# Side-chain swaps in a minibinder against ribosome-binding factor A

The target is bacterial ribosome-binding factor A: MSKNLPYSRGDRIADEIYMMINESLVMRIADPRLVNVRITRVRMTKDLRIAYVYFHMYDTNDELKLSAASGLESAKGFLKREIGSALALKFVPDLKFFFDESIELCEKIDALSGGR

The starting minibinder is: MSKKEKKLDKSIKKEFQKQSKEVLSKYKFDRKKFLEMAFDDLKPLYPVLKDKDLSKEEKIKEVLKYKLEFLEEYLKQ

Co-folded model of the target and the binder:
């Protein structure tokens, strides 16, 4: 079934972590610090021990960004348990959260051009 | 007024968890589209974060109610 996939096991794990955290943000987490947070990208280290999780939030400022990072850190244990259960991983990767600066650039370009 | 009586929000949290599980089971085959809809439909909730007149417990309640309404609307499709 996966004989000609264009990406590694790590890429597939990253894709699932991306989906699972976003689903949890929408359907399982009600922390107000996280209400406008979404995950935009996940990358794994080659040894699969760390997931770099990039998040974005619109209509924000530095105070809200720090609050969101604190909220994600508070949710980390819950998220890691969900990931471990769903993927049956021997070692559940640690999650490191970073704000995705690139999303705002893409929106400014779209607004200026009128096109996409 | 934002005291221990706000613990009654546990029933809203339980209903939210119940309906979110139902959505998750129905939506497994189109997960990306669900997330796009959800994040677009939840945008009006963003000002709740900035409302200094709401306590932390009141903000949690508003978030849960809004998300529950979204999930109920989604399940009607």
């Amino acid at each position: 079934m996966s004989k000609n996939l264009p990406y590694s096991r790590g890429d597939r794990i990253a894709d699932e972590i991306y989906m699972m955290i976003n689903e949890s943000l929408v359907m399982r987490i009600a922390d107000p610090r996280l209400v406008n947070v979404r995950i935009t990208r996940v990358r794994m280290t080659k040894d699969l021990r760390i997931a770099y999780v990039y998040f974005h939030m619109y209509d924000t400022n530095d105070e809200l960004k720090l609050s969101a990072a604190s909220g994600l850190e508070s949710a980390k244990g819950f998220l890691k348990r969900e990931i471990g259960s769903a993927l049956a991983l021997k070692f559940v990767p640690d999650l490191k959260f970073f704000f995705d600066e690139s999303i705002e650039l893409c929106e400014k370009i779209d607004a200026l051009s009128g096109g996409r | 007024m934002s005291k221990k009586e706000k613990k009654l929000d546990k029933s809203i949290k339980k209903e939210f968890q119940k309906q979110s599980k139902e959505v998750l089971s129905k939506y497994k085959f189109d997960r990306k589209k669900f997330l796009e809809m959800a994040f677009d439909d939840l945008k009006p909730l963003y000002p709740v974060l900035k409302d200094k007149d709401l306590s932390k417990e009141e903000k949690i309640k508003e978030v849960l109610k809004y998300k529950l309404e979204f999930l109920e609307e989604y399940l009607k499709q």

Every structure and binding outcome here comes from computation, and none has been measured.

## Step 1: p.Val63Ala

If p.Val63Ala is made, the binder is predicted to bind far worse than the starting design, our first reference. Val63, on binder helix 3, nestles against the target's loop residues Ala30, Pro32 and Val35. The variant has no reliable docked position, perhaps because alanine leaves this nonpolar patch underfilled. Val63 stays.

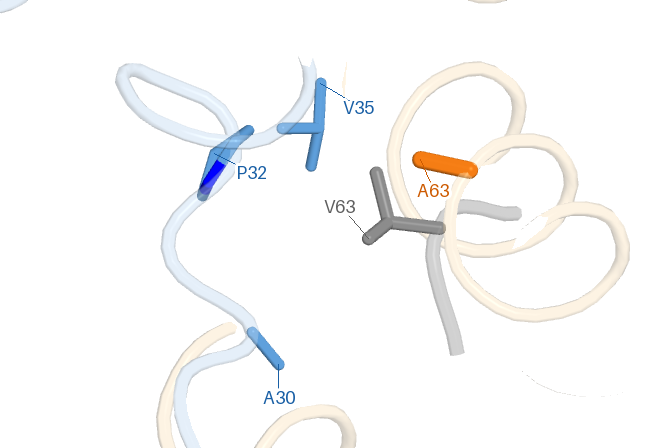
The p.Val63Ala swap beside target Ala30, Pro32 and Val35, with the old side chain gray, the new one orange and target residues blue. Throughout, dashed lines are the polar contacts of just the one model drawn; the discussion ignores those that don't recur across predictions.

## Step 2: p.Leu35Pro

For p.Leu35Pro, the predicted call is a large loss of binding. Leu35, on binder helix 2, lies against Met19, Asn22 and Glu23 of a target helix. Proline offers less nonpolar surface and cannot donate a backbone hydrogen bond, so it probably distorts helix 2. No dependable complex emerges, and the swap is dropped.

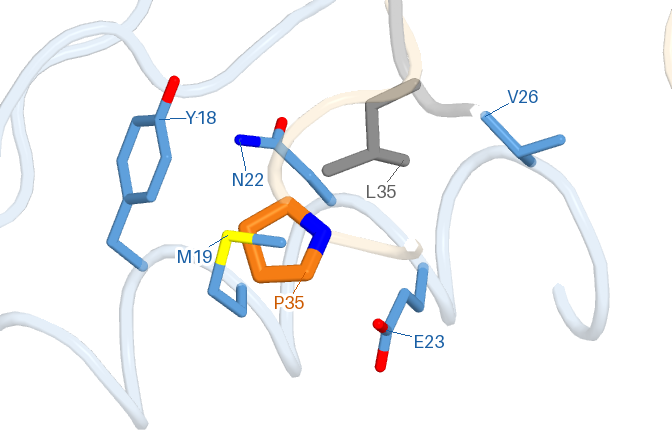
The p.Leu35Pro variant laid onto the reference pose, near target Met19, Asn22 and Glu23.

## Step 3: p.Ser20Leu

The p.Ser20Leu variant probably binds far worse, according to the prediction. Ser20, on binder helix 1, touches the target's Met27 and hydrogen-bonds to its backbone. With leucine, the binder's placement becomes uncertain. The larger side chain has no hydroxyl and may not fit so near the target's main chain, and serine is kept.

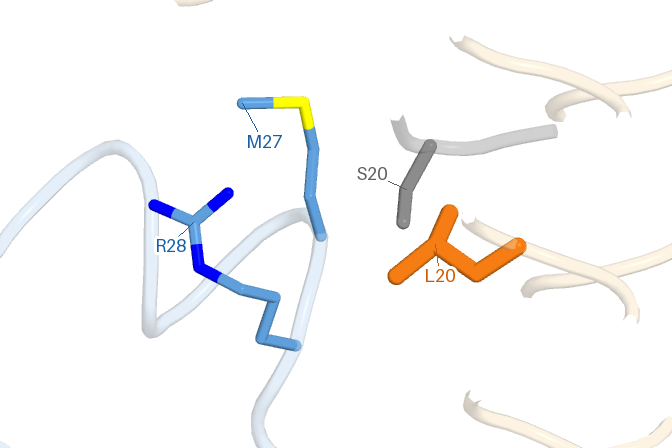
The p.Ser20Leu swap beside target Met27 and Arg28.

## Step 4: p.Ser20Met and p.Tyr46Pro

Together, p.Ser20Met and p.Tyr46Pro give a binder predicted to be much looser than the reference, with no trustworthy pose. Methionine again puts bulk next to the target's Met27. Proline removes the ring that touches the target's Asn36 and may disrupt helix 2. Either could be responsible, and neither is kept.

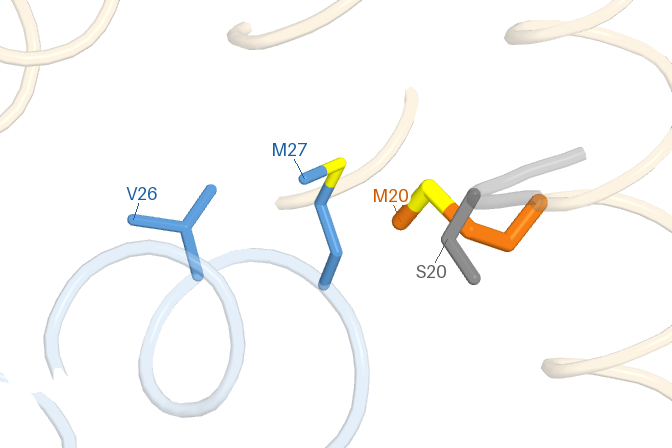
The p.Ser20Met swap laid onto the reference pose, near target Val26 and Met27.

## Step 5: p.Leu45Ser and p.Leu49Ile

With p.Leu45Ser and p.Leu49Ile applied, predicted binding is sharply reduced. Both leucines are on binder helix 2 and meet the target's Val35, with Leu49 also reaching Pro32. Serine gives up nonpolar surface, while isoleucine branches close to the backbone and suits a helix less well. The variant cannot be placed reliably, so the two effects remain unresolved and both swaps are dropped.

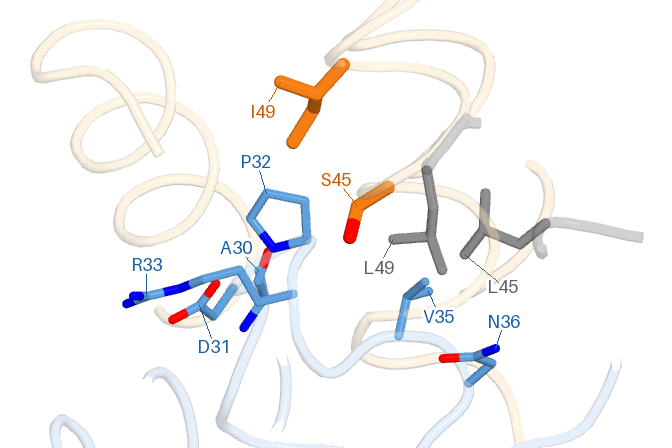
The p.Leu45Ser and p.Leu49Ile swaps laid onto the reference pose, near target Pro32, Val35 and Asn36.

## Step 6: p.Leu24Met

If p.Leu24Met is made, the binder is expected to bind better. Leu24, on helix 1, touches only the target's Met27, whereas methionine also reaches Glu23 and Arg28. The binder's Phe70 gains contact with target Val26 as well. A longer, flexible side chain seems to follow this helical surface more closely. This variant becomes the reference.

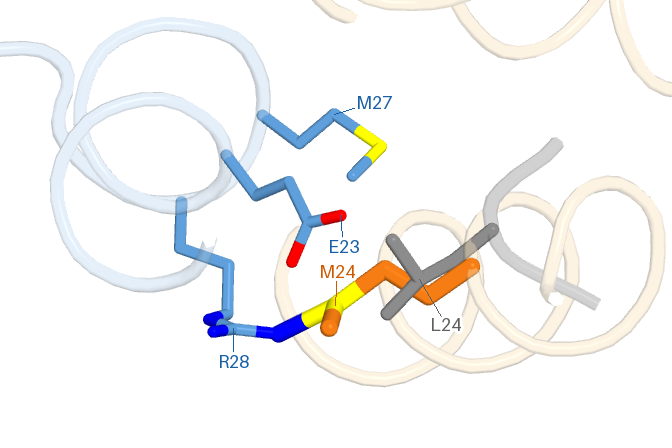
The p.Leu24Met swap beside target Glu23, Met27 and Arg28.

## Step 7: p.Phe16Pro and p.Phe34Tyr

Pairing p.Phe16Pro with p.Phe34Tyr brings a steep predicted drop in binding. The binder's Phe16 covers target Met27 and Arg28, and its Phe34 covers Val26 and Met27. Proline removes an aromatic ring and may kink helix 1, while tyrosine brings a hydroxyl to a greasy site. No credible docking remains to tell these apart, and both phenylalanines stay.

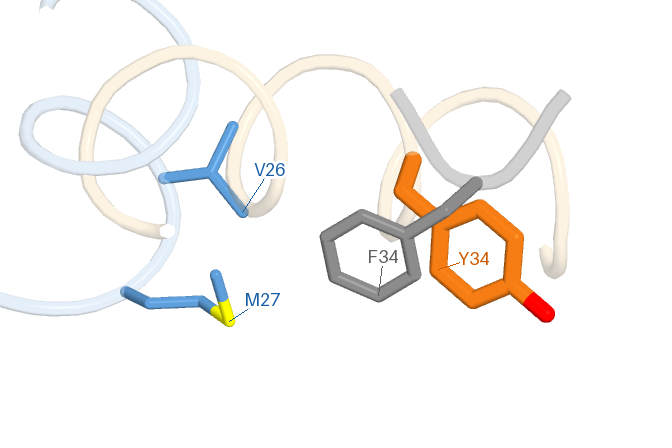
The p.Phe34Tyr swap laid onto the reference pose, near target Val26 and Met27.

## Step 8: p.Lys67Met

The p.Lys67Met variant is modelled as binding far worse. In the reference, Lys67 on helix 3 hydrogen-bonds to the backbone of target Leu25, Val26 and Ile29, where a helix gives way to a loop. Helix ends expose carbonyl oxygens that welcome a positively charged donor. Methionine has similar reach but cannot donate, which may explain why the pose becomes unreliable. Lysine is retained.

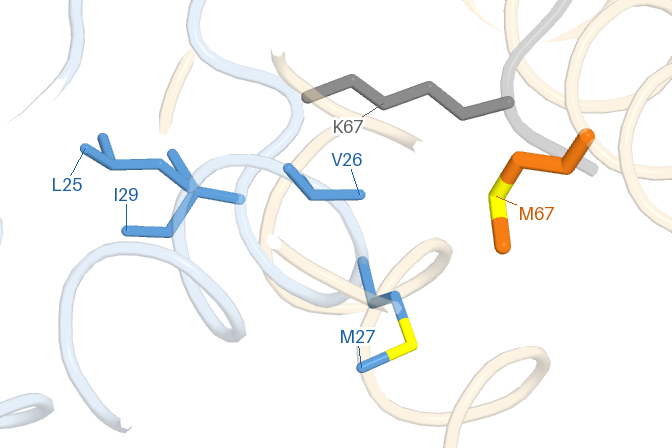
The p.Lys67Met variant laid onto the reference pose, near target Leu25, Val26 and Ile29.

## Step 9: p.Lys67Phe

The p.Lys67Phe binder is likewise predicted to be much looser than the reference. A rigid ring cannot replace lysine's hydrogen bonds to the target backbone, and again no convincing complex forms. Both nonpolar replacements point to the amino group as the important feature, so Lys67 stays.

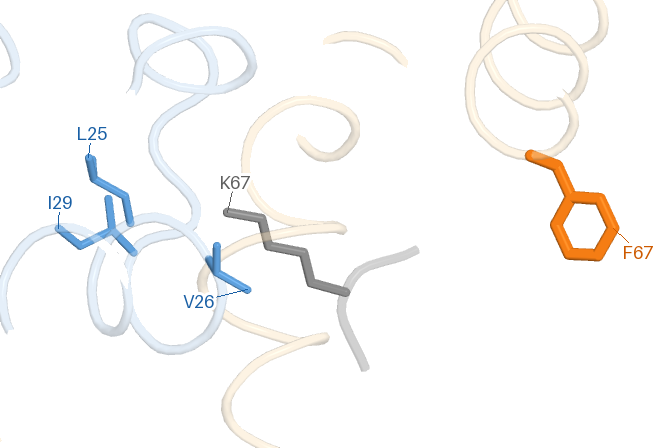
The p.Lys67Phe variant laid onto the reference pose, near target Leu25, Val26 and Ile29.

## Step 10: p.Leu49Gly and p.Ile60Val

With p.Leu49Gly and p.Ile60Val applied, computed binding falls steeply. In this reference, Leu49 contacts target Arg33, Val35 and Leu64, and Ile60 on helix 3 rests against target Pro32. Glycine may loosen helix 2, and valine trims the surface offered to Pro32. The variant's position is too uncertain to separate these effects, and neither swap is kept.

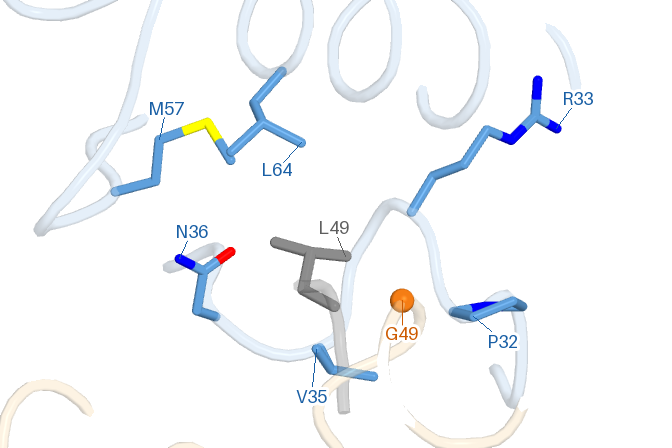
The p.Leu49Gly swap laid onto the reference pose, near target Arg33, Val35 and Leu64.

## Step 11: p.Ser11Glu and p.Leu49Ala

If p.Ser11Glu and p.Leu49Ala are made, the binder is predicted to bind better. Position 11, on helix 1, has no steady target contact before or after. Ala49 only grazes target Pro32 and Val35, and the salt bridge from binder Lys50 to target Asp59 disappears, so the contacts do not explain the gain.

Alanine favors helices more than glycine or isoleucine does, which may matter, but every swap at position 49 has come with a partner. Both changes enter the reference.

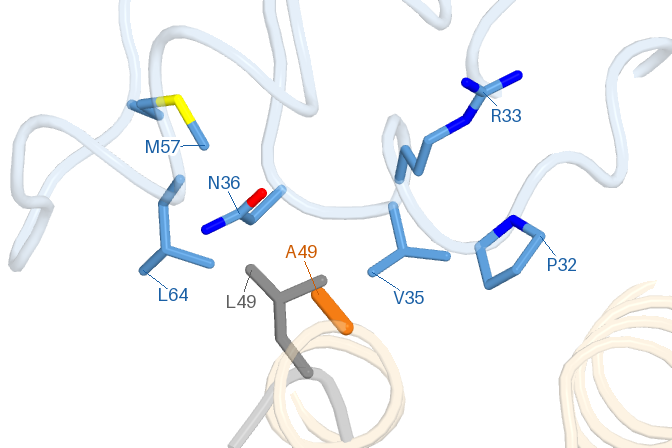
The p.Leu49Ala swap near target Pro32, Arg33, Val35 and Leu64.

## Step 12: p.Met24Lys and p.Tyr46Glu

For p.Met24Lys with p.Tyr46Glu, the predicted call is little change in binding. Lys24 keeps contact with target Met27, plausibly through its long carbon chain, but loses Arg28. Glu46 still touches target Asn36 but gives up tyrosine's contact with Val35 and hydrogen bond to Arg38. Those interactions appear dispensable in this combination. The reference is unchanged.

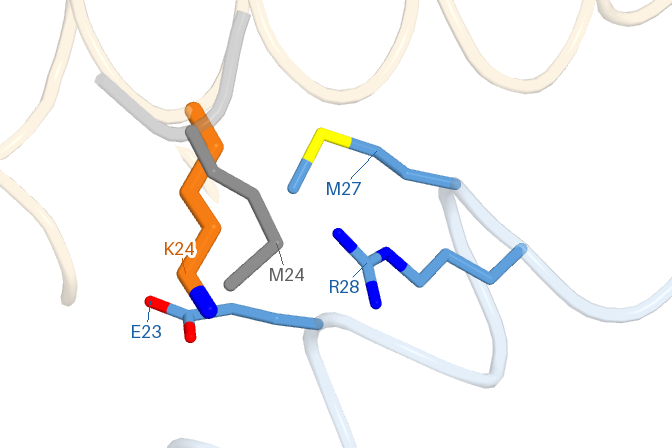
The p.Met24Lys swap beside target Glu23, Met27 and Arg28.

## Step 13: p.Lys28Arg

The p.Lys28Arg variant binds about equally well in the prediction. Position 28 lies in a binder loop, where neither side chain steadily touches the target. Exchanging one positive residue for another here gives the interface little to respond to, and the swap is not adopted.

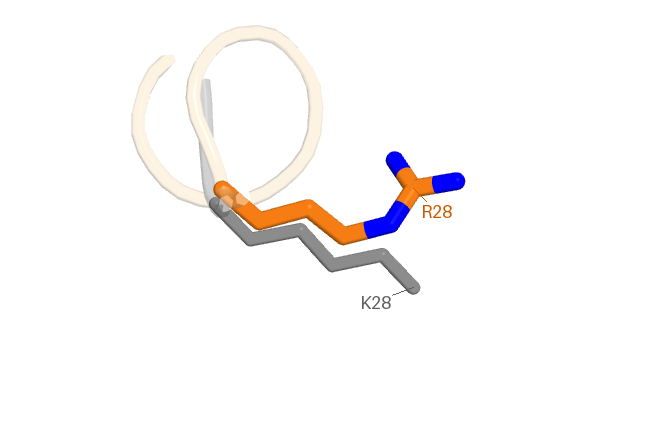
The p.Lys28Arg swap, with no target residue close enough to be drawn.

## Step 14: p.Leu42Ala

The p.Leu42Ala binder is computed to be far looser than the reference. Leu42, on helix 2, presses against target Val26, whereas alanine only brushes Val35. Binder Lys67 also loses its hydrogen bond to the Val26 backbone, and Met24 loses target Arg28. The Lys50 salt bridge to target Asp59 returns but evidently does not compensate. Leucine's bulk probably helps seat Val26, and it stays.

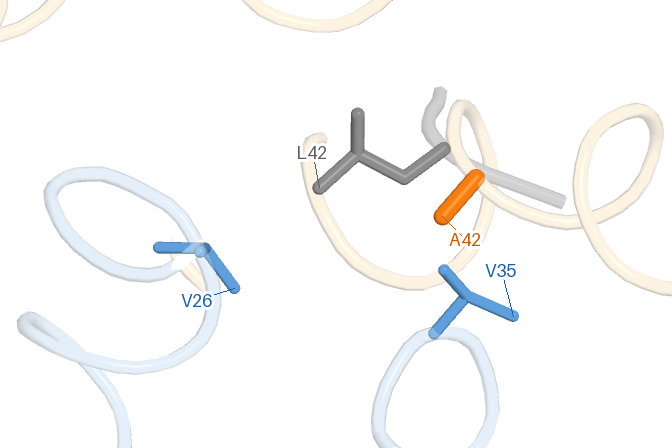
The p.Leu42Ala swap beside target Val26 and Val35.

## Step 15: p.Gln17Asn and p.Lys21Arg

With p.Gln17Asn and p.Lys21Arg applied, predicted binding is roughly maintained. On helix 1, Gln17 hydrogen-bonds to the backbone of target Arg28, while the shorter asparagine makes no steady contact. Arg21 just reaches that same target residue, which Lys21 does not. These changes may be minor or may offset each other, and neither is carried forward.

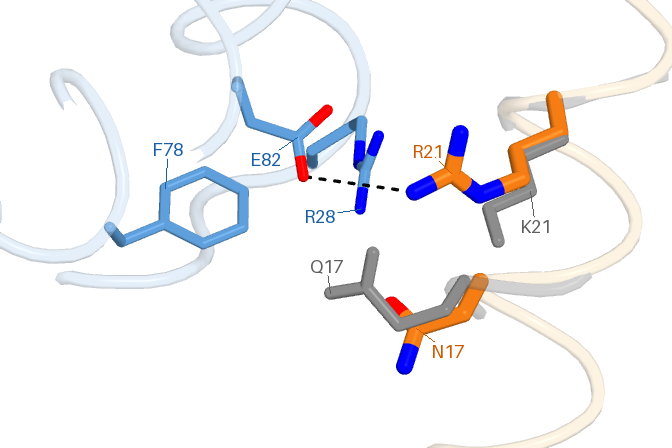
The p.Gln17Asn and p.Lys21Arg swaps, shown with target Arg28, Phe78 and Glu82.

## Step 16: p.Lys43Arg and p.Leu71Met

If p.Lys43Arg and p.Leu71Met are made, modelled binding improves. Position 43, on helix 2, has no lasting target contact with either residue. On helix 3, Met71 touches target Met27 as leucine does, and neighboring Phe70 now reaches Met27 too, although binder Met24 loses target Arg28. Closer enclosure of Met27 is a plausible explanation, but neither swap is tested alone. The pair joins the reference.

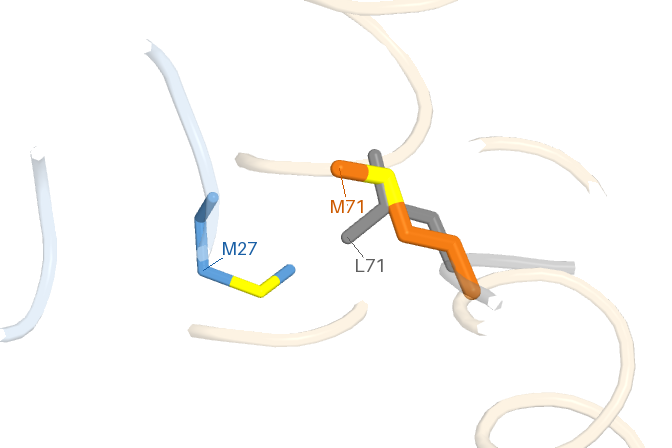
The p.Leu71Met swap beside target Met27.

## Step 17: p.Lys28Arg and p.Tyr46Val

Combining p.Lys28Arg with p.Tyr46Val greatly reduces predicted binding. Binder Arg28 still makes no steady contact, and its neutral result in step 13 casts suspicion on valine. Val46 keeps target Asn36 but loses Val35. Binder Ala49 gains target Pro32, while Phe70 loses Met27.

Glu46 also loses Val35 in step 12 without a clear penalty, so valine's branched shape and weaker helix preference are likelier causes. Both swaps are dropped.

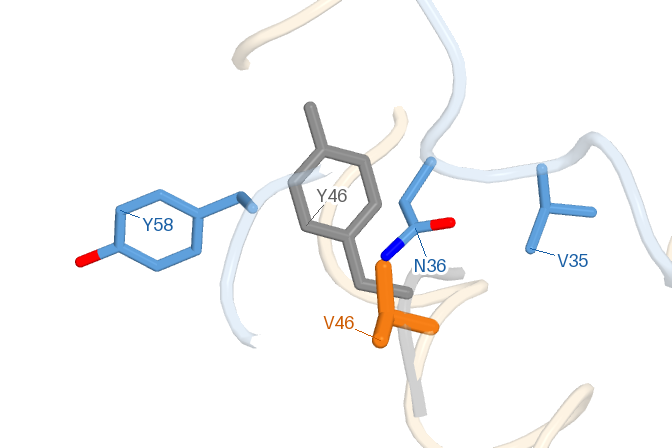
The p.Tyr46Val swap near target Val35, Asn36 and Tyr58.

## Step 18: p.Val63Ile and p.Lys76Ser

The variant with p.Val63Ile and p.Lys76Ser is expected to bind far worse. Ile63 meets the same target residues as valine: Ala30, Pro32 and Val35. Position 76, at the end of helix 3, has no steady target contact either way. Binder Ala49 gains target Val35, but Phe70 loses Met27.

The extra methyl group may nudge helix 3 out of place. Alongside step 1, this suggests a site sized for valine, although Ser76 could contribute. Neither swap is kept.

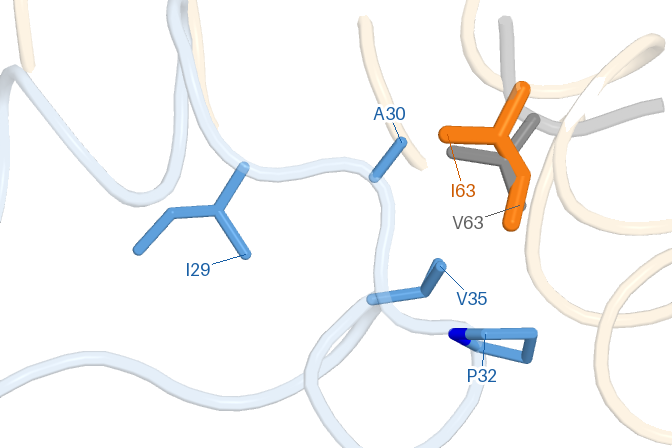
The p.Val63Ile swap beside target Ile29, Ala30, Pro32 and Val35.

## Step 19: p.Ser20Gln and p.Phe39His

The binder carrying p.Ser20Gln and p.Phe39His is predicted to be much looser than the reference, and its placement is unreliable. Glutamine puts another large side chain against target Met27. Phe39, on helix 2, spans target Asn22, Val26 and the strand residue Arg38, a surface that the smaller, more polar histidine may cover poorly. Either swap could account for the loss, and the reference stands.

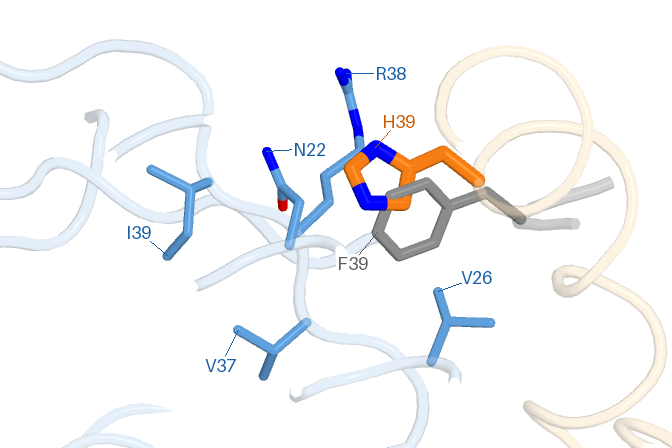
The p.Phe39His swap near target Asn22, Val26 and Arg38.

## The resulting design

The best design is the reference from step 16, carrying p.Ser11Glu, p.Leu24Met, p.Lys43Arg, p.Leu49Ala and p.Leu71Met. It is predicted to bind far better than the starting design, with a confidently modelled interface.

Its sequence is: MSKKEKKLDKEIKKEFQKQSKEVMSKYKFDRKKFLEMAFDDLRPLYPVAKDKDLSKEEKIKEVLKYKLEFMEEYLKQ

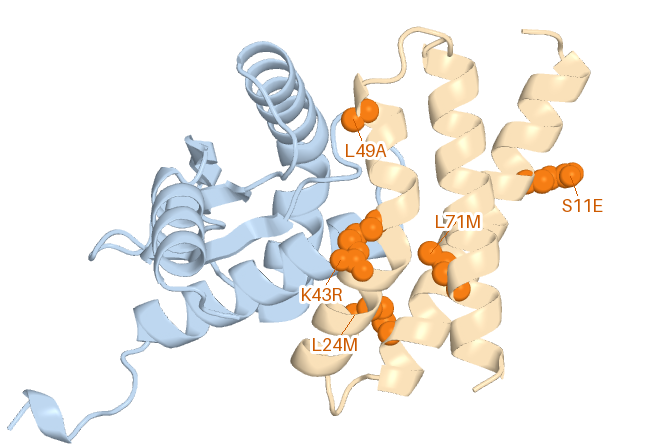
The whole final complex, with the target pale blue, the binder pale orange and side chains that differ from the start as orange spheres.

## What this target wants from a binder

The predictions favor a nonpolar enclosure around target Val26 and Met27. Binder Phe34, Ala38, Phe39, Leu42 and Phe70 surround Val26, while Phe16, Val23, Met24, Phe34, Phe70 and Met71 gather around Met27. The clearest single-swap evidence supports leucine's bulk at 42 and methionine's reach at 24.

Beside this patch, they favor lysine at binder position 67 to donate hydrogen bonds to the target backbone, and a small serine at 20, where every variant with a larger residue fares badly. Valine at 63 appears to be the best fit tried for the target's Ala30, Pro32 and Val35. Along the target helix, Leu35 supplies nonpolar contact, and binder Arg31 forms salt bridges to Glu16 and Glu23, though Arg31 is never varied.

The predictions argue against proline in the contacting helices, nonpolar replacements for Lys67, added bulk at 20, alanine at 42 or 63, and probably valine at 46. They leave more freedom at the margins, where binder position 49 can be alanine and the salt bridge to target Asp59 can go, provided the fit around Val26 and Met27 is preserved.